Near the end of one helix, ribosome-binding factor A from Trueperaceae, a protein that helps mature the small ribosomal subunit, displays a proline: rigid, nonpolar and open to a partner. The binder studied here, a small protein of 88 residues, was docked over that proline and the β-strand beside it. Every structure and every outcome below was computed by a prediction model, and none has been tested at the bench.

Target sequence: MDASQRHARALERALAELIPQLKDPRIPVVATIERVRLSADFSAAKVLVSTLREEDEAPLKAALERASGFLQRRLAAAADLRRTPRLSFHTDPAEVLS

Starting binder sequence: QSRTERFAEDLEALVQLARAVVEAHFRRIAPDVEDSVLVPHGYGNGTFLFSREYRERGSPYPREIYFFVPVTPESIEELEELLAELEQ

Co-folded model of the target and the binder:
Amino acid sequence: MDASQRHARALERALAELIPQLKDPRIPVVATIERVRLSADFSAAKVLVSTLREEDEAPLKAALERASGFLQRRLAAAADLRRTPRLSFHTDPAEVLS
Amino acid sequence: QSRTERFAEDLEALVQLARAVVEAHFRRIAPDVEDSVLVPHGYGNGTFLFSREYRERGSPYPREIYFFVPVTPESIEELEELLAELEQ
């Protein structure tokens, strides 16, 4: 596993631990961090998320976007990155996995 | 017995509920995977955290995916409703 994959996995774990701390009612009772894709310079991270019910996808995305500053700050500390990536949240795999 | 009292008295049942919901969610996002292990990471801040490693169809690389399930007095009824839907 190369360094980029190690950093992306660290971010996935950190997000899974941080998101439950948000007190936004738009976050459903089941959600998943499917993938984090880091840009080569670590300046941006695309986060693929999913929910059990399709109708929960847009509310989850909106809640995470609202919390992006908080999440970004915590991610930098948790992942030991020298650069804090800007986060974008996606529910469409094509936007992240392509 | 209130939902709150049941929560306080039967954490084992809540773990079982959370695991069932996570399993159903995984089948939705990875329907073709038969060989994976669900790993519990514990309960903290009102949330169960699980992970599962699997290989997506058409990918040479394994993935690890994380699930979080808030199980609190406020969410338990919603989780029970979700599980009932999934068992149909």

The proline is the target's Pro20. On its helix, Ala16 offers a small nonpolar patch, and Arg9, Glu12 and Arg13 add charge. Alongside runs the strand from Val29 to Arg35, and beyond it a loop carries Leu52 and Arg53. The binder's third strand, residues 63 to 70, paired with the target strand through backbone hydrogen bonds, while its two helices reached toward Val29, Val30 and the loop. Each trial below altered the incumbent, the best design so far, which was replaced only when an edit was predicted to beat it.

The first trial was N45S, in a binder loop. Asn45 made only slight contact with the target's Gln21. Predicted affinity showed no real change, and the incumbent stayed. Ser45 had no lasting contact with the target, and the binder's His25 lost its contacts with Val30 and Thr51. Asn45 had touched so little that shortening it probably cost little.

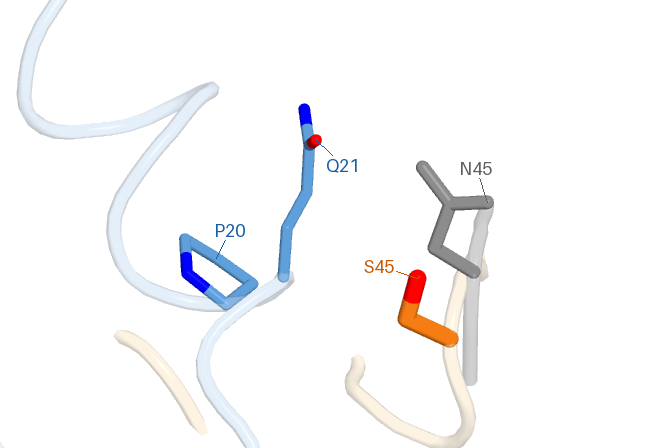
Close-up of N45S near the target's Pro20 and Gln21, with the old side chain gray, the new one orange and target residues blue. The close-ups each come from a single predicted structure, whose polar contacts are dashed; the description keeps to bonds found in a majority of the models.

Next came I65R, on the binder's third strand. Ile65 lay against the target's Thr32 and Glu34. The edited design came out behind in the prediction, so Ile65 was kept. The model could not place Arg65 reliably, so its contacts are unknown. A likely reason is that a long charged side chain replaced a compact nonpolar one, and the nearby acid, Glu34, did not make up for it.

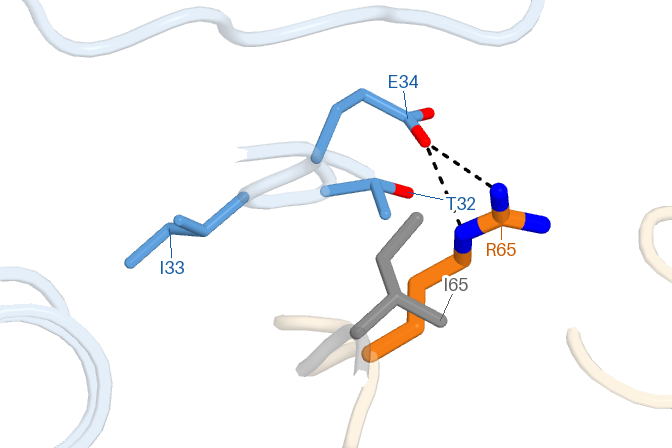
Close-up of I65R, with the target's Thr32, Ile33 and Glu34.

The following trial, Y66M, moved one residue along the same strand. Tyr66 rested on the target's Glu12, Arg13 and Ala16, and its backbone hydrogen-bonded with that of Ile33. The modelled interface deteriorated, and Tyr66 remained. Met66 had no dependable position in the model. Methionine is nonpolar but lacks an aromatic ring, which may be what this spot missed.

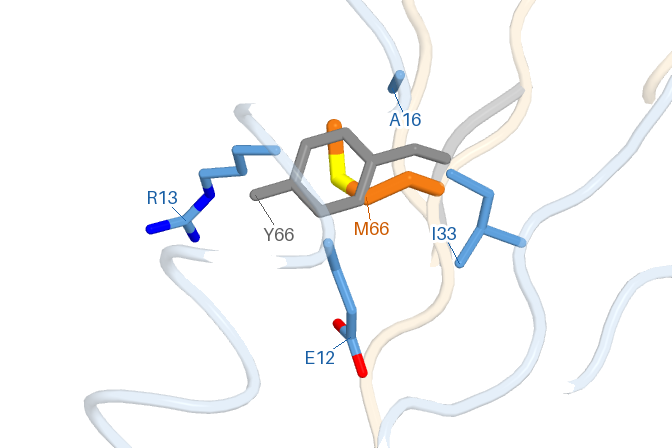
Close-up of Y66M, with the target's Glu12, Arg13, Ala16 and Ile33.

Y66F tested the same position with the ring kept and the hydroxyl removed. The old contacts were those just described. Computed binding stayed level, so the incumbent was unchanged. Phe66 touched the same three side chains and kept the backbone pairing with Ile33. Elsewhere, the binder's Glu64 gained a salt bridge with Arg13, while Val21 and His25 lost contacts with Val30. The hydroxyl seems to have mattered little here.

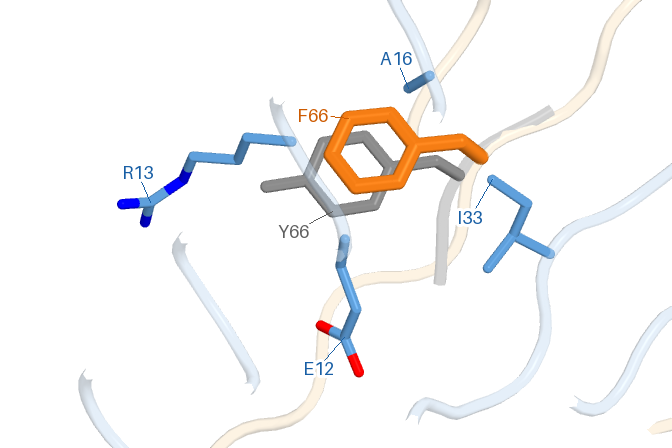
Close-up of Y66F, with the target's Glu12, Arg13, Ala16 and Ile33.

L82R turned to the binder's second helix, where Leu82 lay across the target's Leu52 and Arg53. The edit was expected to bind about as well as the incumbent, and it was not adopted. Arg82 still covered both residues, but its positive charge sat close to that of Arg53. The binder's Glu85 lost its salt bridge with Arg53 while Glu78 gained one, and Leu86 lost its contact with Leu52. These gains and losses may have roughly cancelled.

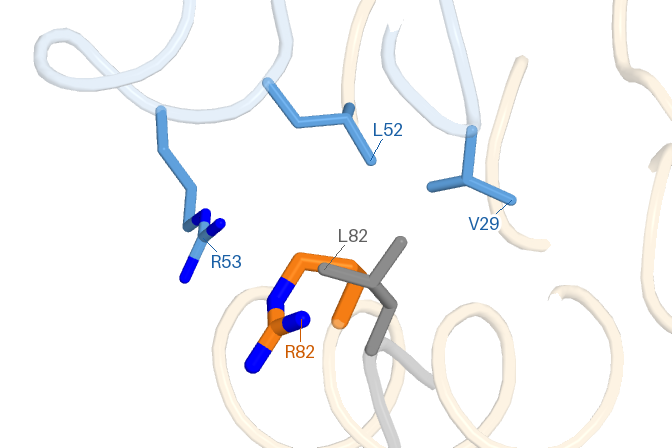
Close-up of L82R, with the target's Val29, Leu52 and Arg53.

Y66W returned to Tyr66, still lying against Glu12, Arg13 and Ala16 and paired with Ile33. Predicted affinity increased, and Trp66 joined the incumbent. Trp66 kept every one of those contacts. Around it, the binder's Glu53 and Glu64 each gained a salt bridge with the target's Arg9, and the backbone of Asn45 gained a hydrogen bond to Lys23. The larger aromatic surface is a plausible reason for the gain, consistent with phenylalanine holding level and methionine falling behind.

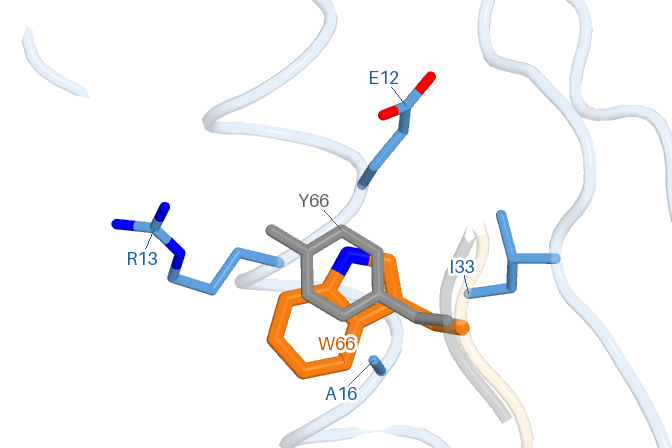
Close-up of Y66W, with the target's Glu12, Arg13, Ala16 and Ile33.

With Trp66 in place, F68N was tried two residues further on. Phe68 filled a nonpolar area formed by the target's Ala16, Ile19, Pro20, Ala31 and Ile33, and its backbone paired with Ala31. The prediction put the two designs about even, so Phe68 stayed. Asn68 touched only Pro20 and lost the pairing with Ala31, although the binder's Arg28 gained a hydrogen bond to the backbone of Thr51. With so much contact gone, the contacts alone do not explain why the design held level.

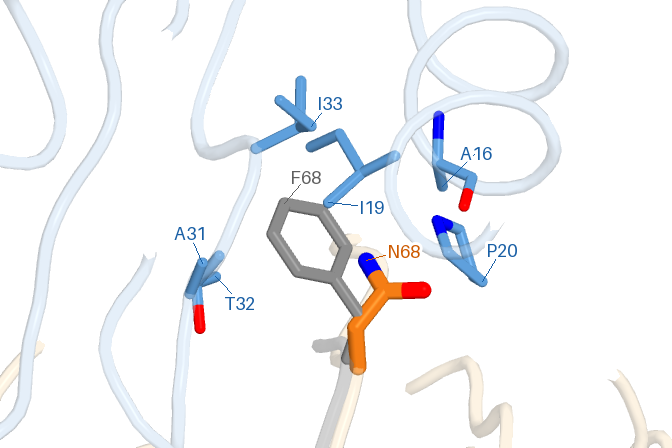
Close-up of F68N, with the target's Ala16, Ile19, Pro20, Ala31, Thr32 and Ile33.

Y61I lay in the loop before the third strand, where Tyr61 rested on the target's Met1. Computed binding neither rose nor fell appreciably, and the edit was left out. Ile61 made only a light contact with Gln5, and the binder's Arg63 lost a salt bridge with Glu12. This edge of the interface probably contributed little through either side chain.

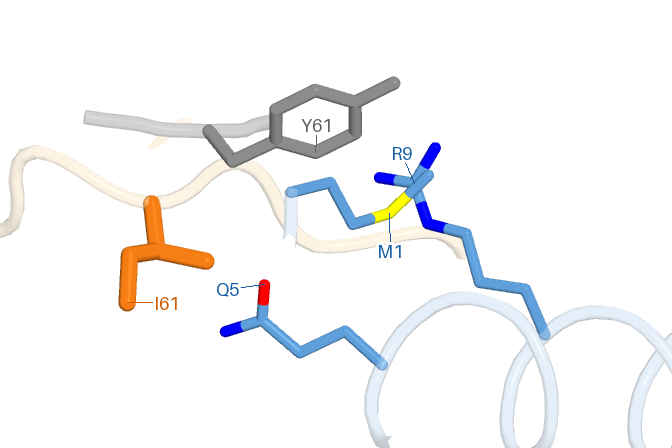
Close-up of Y61I, with the target's Met1, Gln5 and Arg9.

E64W replaced an acid on the third strand. Glu64 formed salt bridges with the target's Arg9 and Arg13. The edited design was expected to be a weaker binder, and Glu64 was retained. Trp64 lay against Arg9 but could not form a salt bridge, and the binder's Glu53 also lost its own with Arg9. Losing negative charge beside two arginines is the likeliest reason.

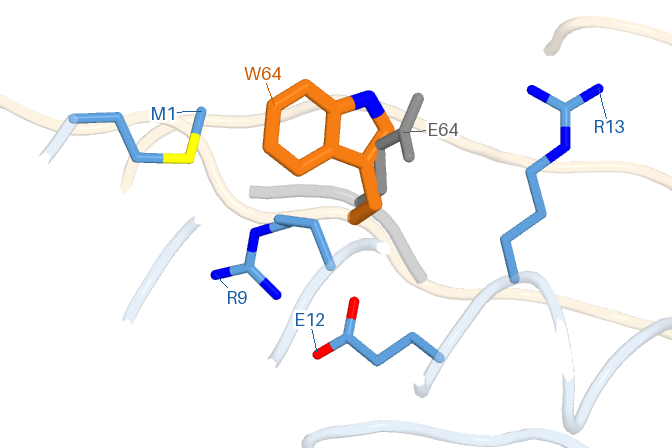
Close-up of E64W, with the target's Met1, Arg9, Glu12 and Arg13.

I29H was on the binder's first helix, where Ile29 only grazed the target's Thr32, Glu34 and Ser50. The edit came out behind in the prediction and was not carried forward. His29 made no lasting contact, and the salt bridges from Glu53 and Glu64 to Arg9 disappeared. Swapping a nonpolar side chain for a more polar one may have hurt, though the direct contacts lost were slight.

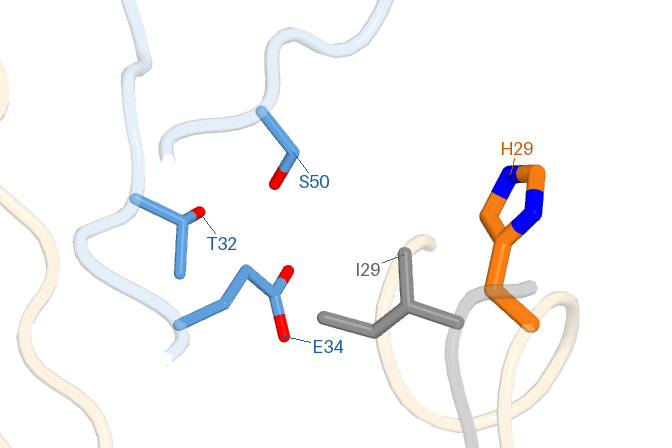
Close-up of I29H, with the target's Thr32, Glu34 and Ser50.

V69D placed an acid on the third strand, where Val69 lay against the target's Val29. Predicted affinity decreased sharply, by a large margin, and Val69 stayed. The model gave no trustworthy placement for Asp69. A negative charge is a poor match for a nonpolar neighbor such as Val29, which probably accounts for at least part of the drop.

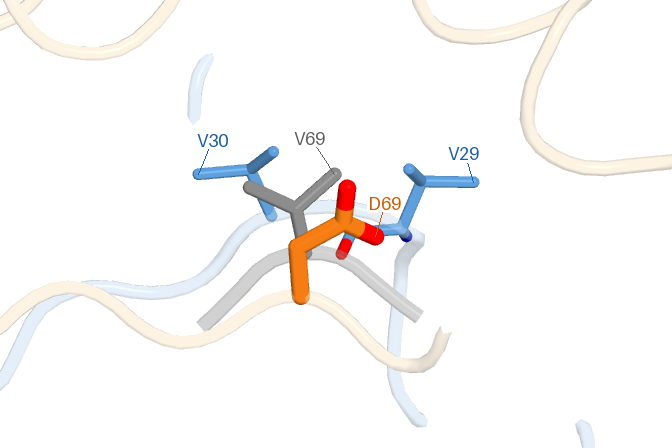
Close-up of V69D, with the target's Val29 and Val30.

R28Y went back to the first helix. In the incumbent, Arg28 had only light contact with the target's Leu52. The modelled interface was worse with the edit, and Arg28 was kept. Tyr28 held no steady contact, the backbone of Asn45 lost its hydrogen bond to Lys23, and the binder's Pro70 lost touch with Pro28. Those changes are small, and they do not clearly explain the result.

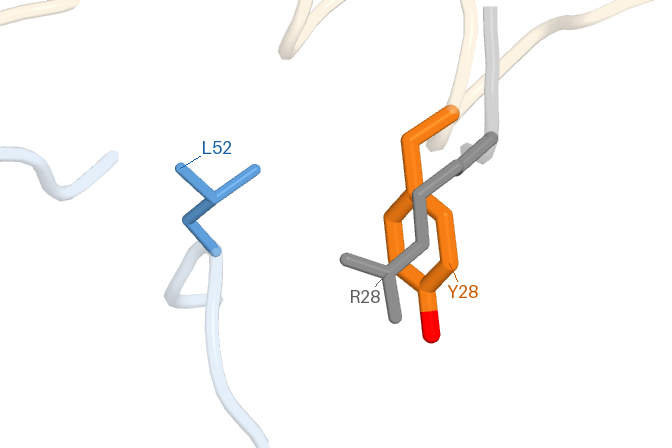
Close-up of R28Y, with the target's Leu52.

I65M revisited Ile65, which still lay against Thr32 and Glu34. This time computed binding went up, and Met65 was carried forward alongside Trp66. Met65 touched the same two target residues, while Glu53 lost its salt bridge with Arg9 and Arg63 lost a hydrogen bond to the backbone of Glu34. The contact list does not show where the gain came from. One possibility is that methionine, nonpolar like isoleucine but more flexible, settled better here than either isoleucine or charged arginine.

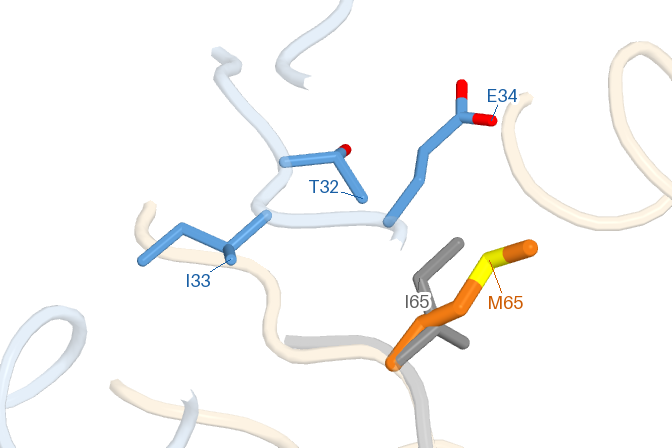
Close-up of I65M, with the target's Thr32, Ile33 and Glu34.

P70L lay toward the end of the third strand, where Pro70 rested on the target's Val29. The edited design came out ahead in the prediction, and Leu70 entered the incumbent. Leu70 reached both Pro20 and Val29, and its backbone hydrogen-bonded with that of Val29. The binder's Phe68 lost its contact with Ile33. Leucine has a larger nonpolar side chain and a backbone better able to hydrogen-bond than proline's, a likely source of the improvement.

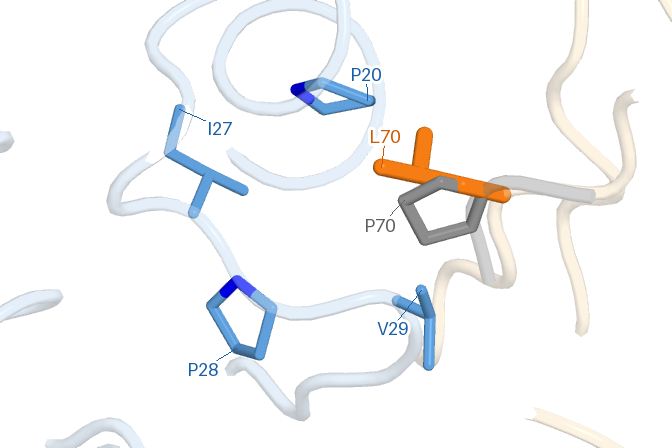
Close-up of P70L, with the target's Pro20, Ile27, Pro28 and Val29.

F68N was then tried again, now with Met65 and Leu70 present as well as Trp66. Phe68 lay against Ile19, Pro20, Ile27 and Ala31, and its backbone paired with Ala31. Now the edited version was expected to be a stronger binder, and Asn68 was kept. It stayed against Ile19 and Pro20, held the pairing with Ala31, and its side chain hydrogen-bonded to the backbone of Ala16. The binder's Asn45 also gained contact with Pro20, while Met65 lost contact with Thr32. The new hydrogen bond and the retained pairing, both absent when this edit was tried before, may explain the difference.

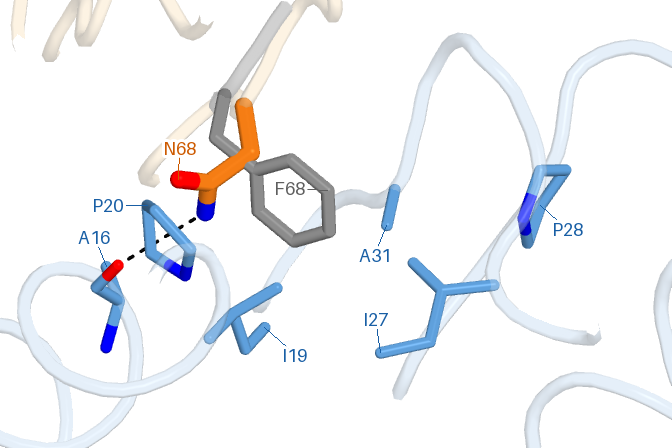
Close-up of F68N in the later incumbent, with the target's Ala16, Ile19, Pro20, Ile27, Pro28 and Ala31.

F67T changed the residue next door, where Phe67 lay against the target's Thr32. The prediction showed no meaningful difference, and Phe67 stayed. Thr67 formed a hydrogen bond to Thr32, and Met65 regained contact with that residue, but the binder's Leu49 lost its contact with Ala16. A polar contact may simply have stood in for the ring's nonpolar one.

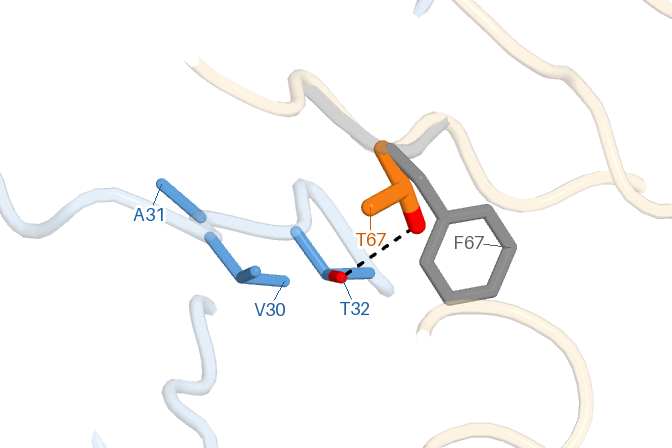
Close-up of F67T, with the target's Val30, Ala31 and Thr32.

R27A was on the first helix, where Arg27 had no steady contact with the target. Predicted affinity was essentially unchanged, and the incumbent stood. Ala27 touched nothing on the target either, which fits a position that plays little direct part in binding.

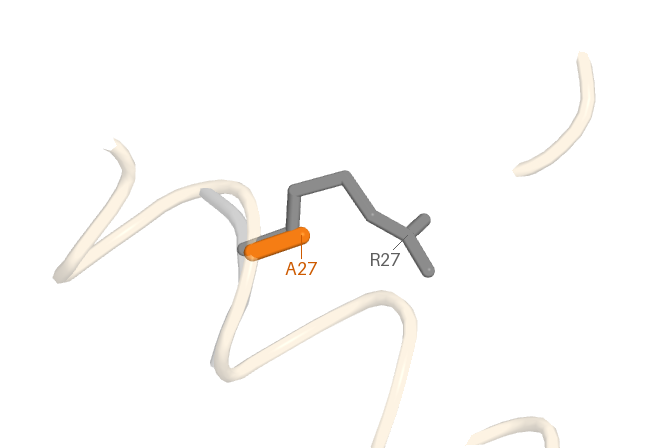
Close-up of R27A, where no target residue is close enough to be drawn.

The best design overall was therefore the incumbent carrying Y66W, I65M, P70L and F68N. It was predicted to bind far better than the starting design, with a confidently modelled interface.

Final binder sequence: QSRTERFAEDLEALVQLARAVVEAHFRRIAPDVEDSVLVPHGYGNGTFLFSREYRERGSPYPREMWFNVLVTPESIEELEELLAELEQ

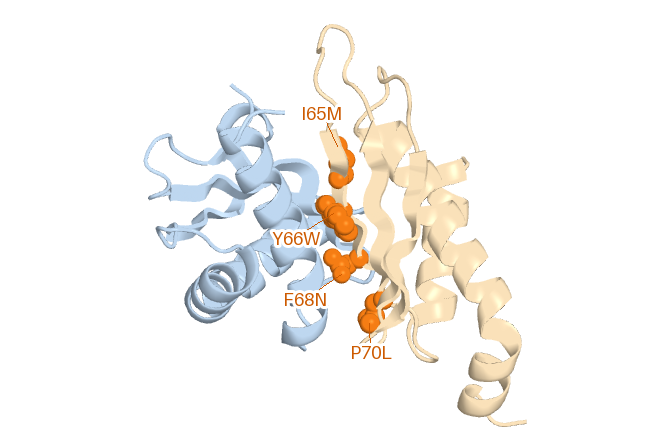
The whole final complex, with the target pale blue, the binder pale orange, and the side chains that differ from the start as orange spheres.

Taken together, the predictions favor a binder whose third strand pairs with the target's strand from Val29 to Ile33 and places a suitable side chain at each step. Position 66, over Glu12, Arg13 and Ala16, favored an aromatic ring: tryptophan over tyrosine or phenylalanine, with methionine worse. Position 65, beside Thr32 and Glu34, favored flexible, nonpolar methionine over isoleucine, and arginine did poorly. Position 70 favored leucine over proline against Pro20 and Val29.

Position 68 depended on its surroundings. Asparagine helped only once Met65 and Leu70 were present, and which of them mattered was not separated. Position 64 favored an acid facing Arg9 and Arg13, while position 69 called for a nonpolar residue near Val29 and Val30, with aspartate the clearest thing to avoid.

On the helices, isoleucine at 29 and arginine at 28 were preferred to the replacements tried, for reasons the contacts leave uncertain. Positions 27, 45, 61, 67 and 82 tolerated the single edits tried there, so they look like less promising places to seek large gains.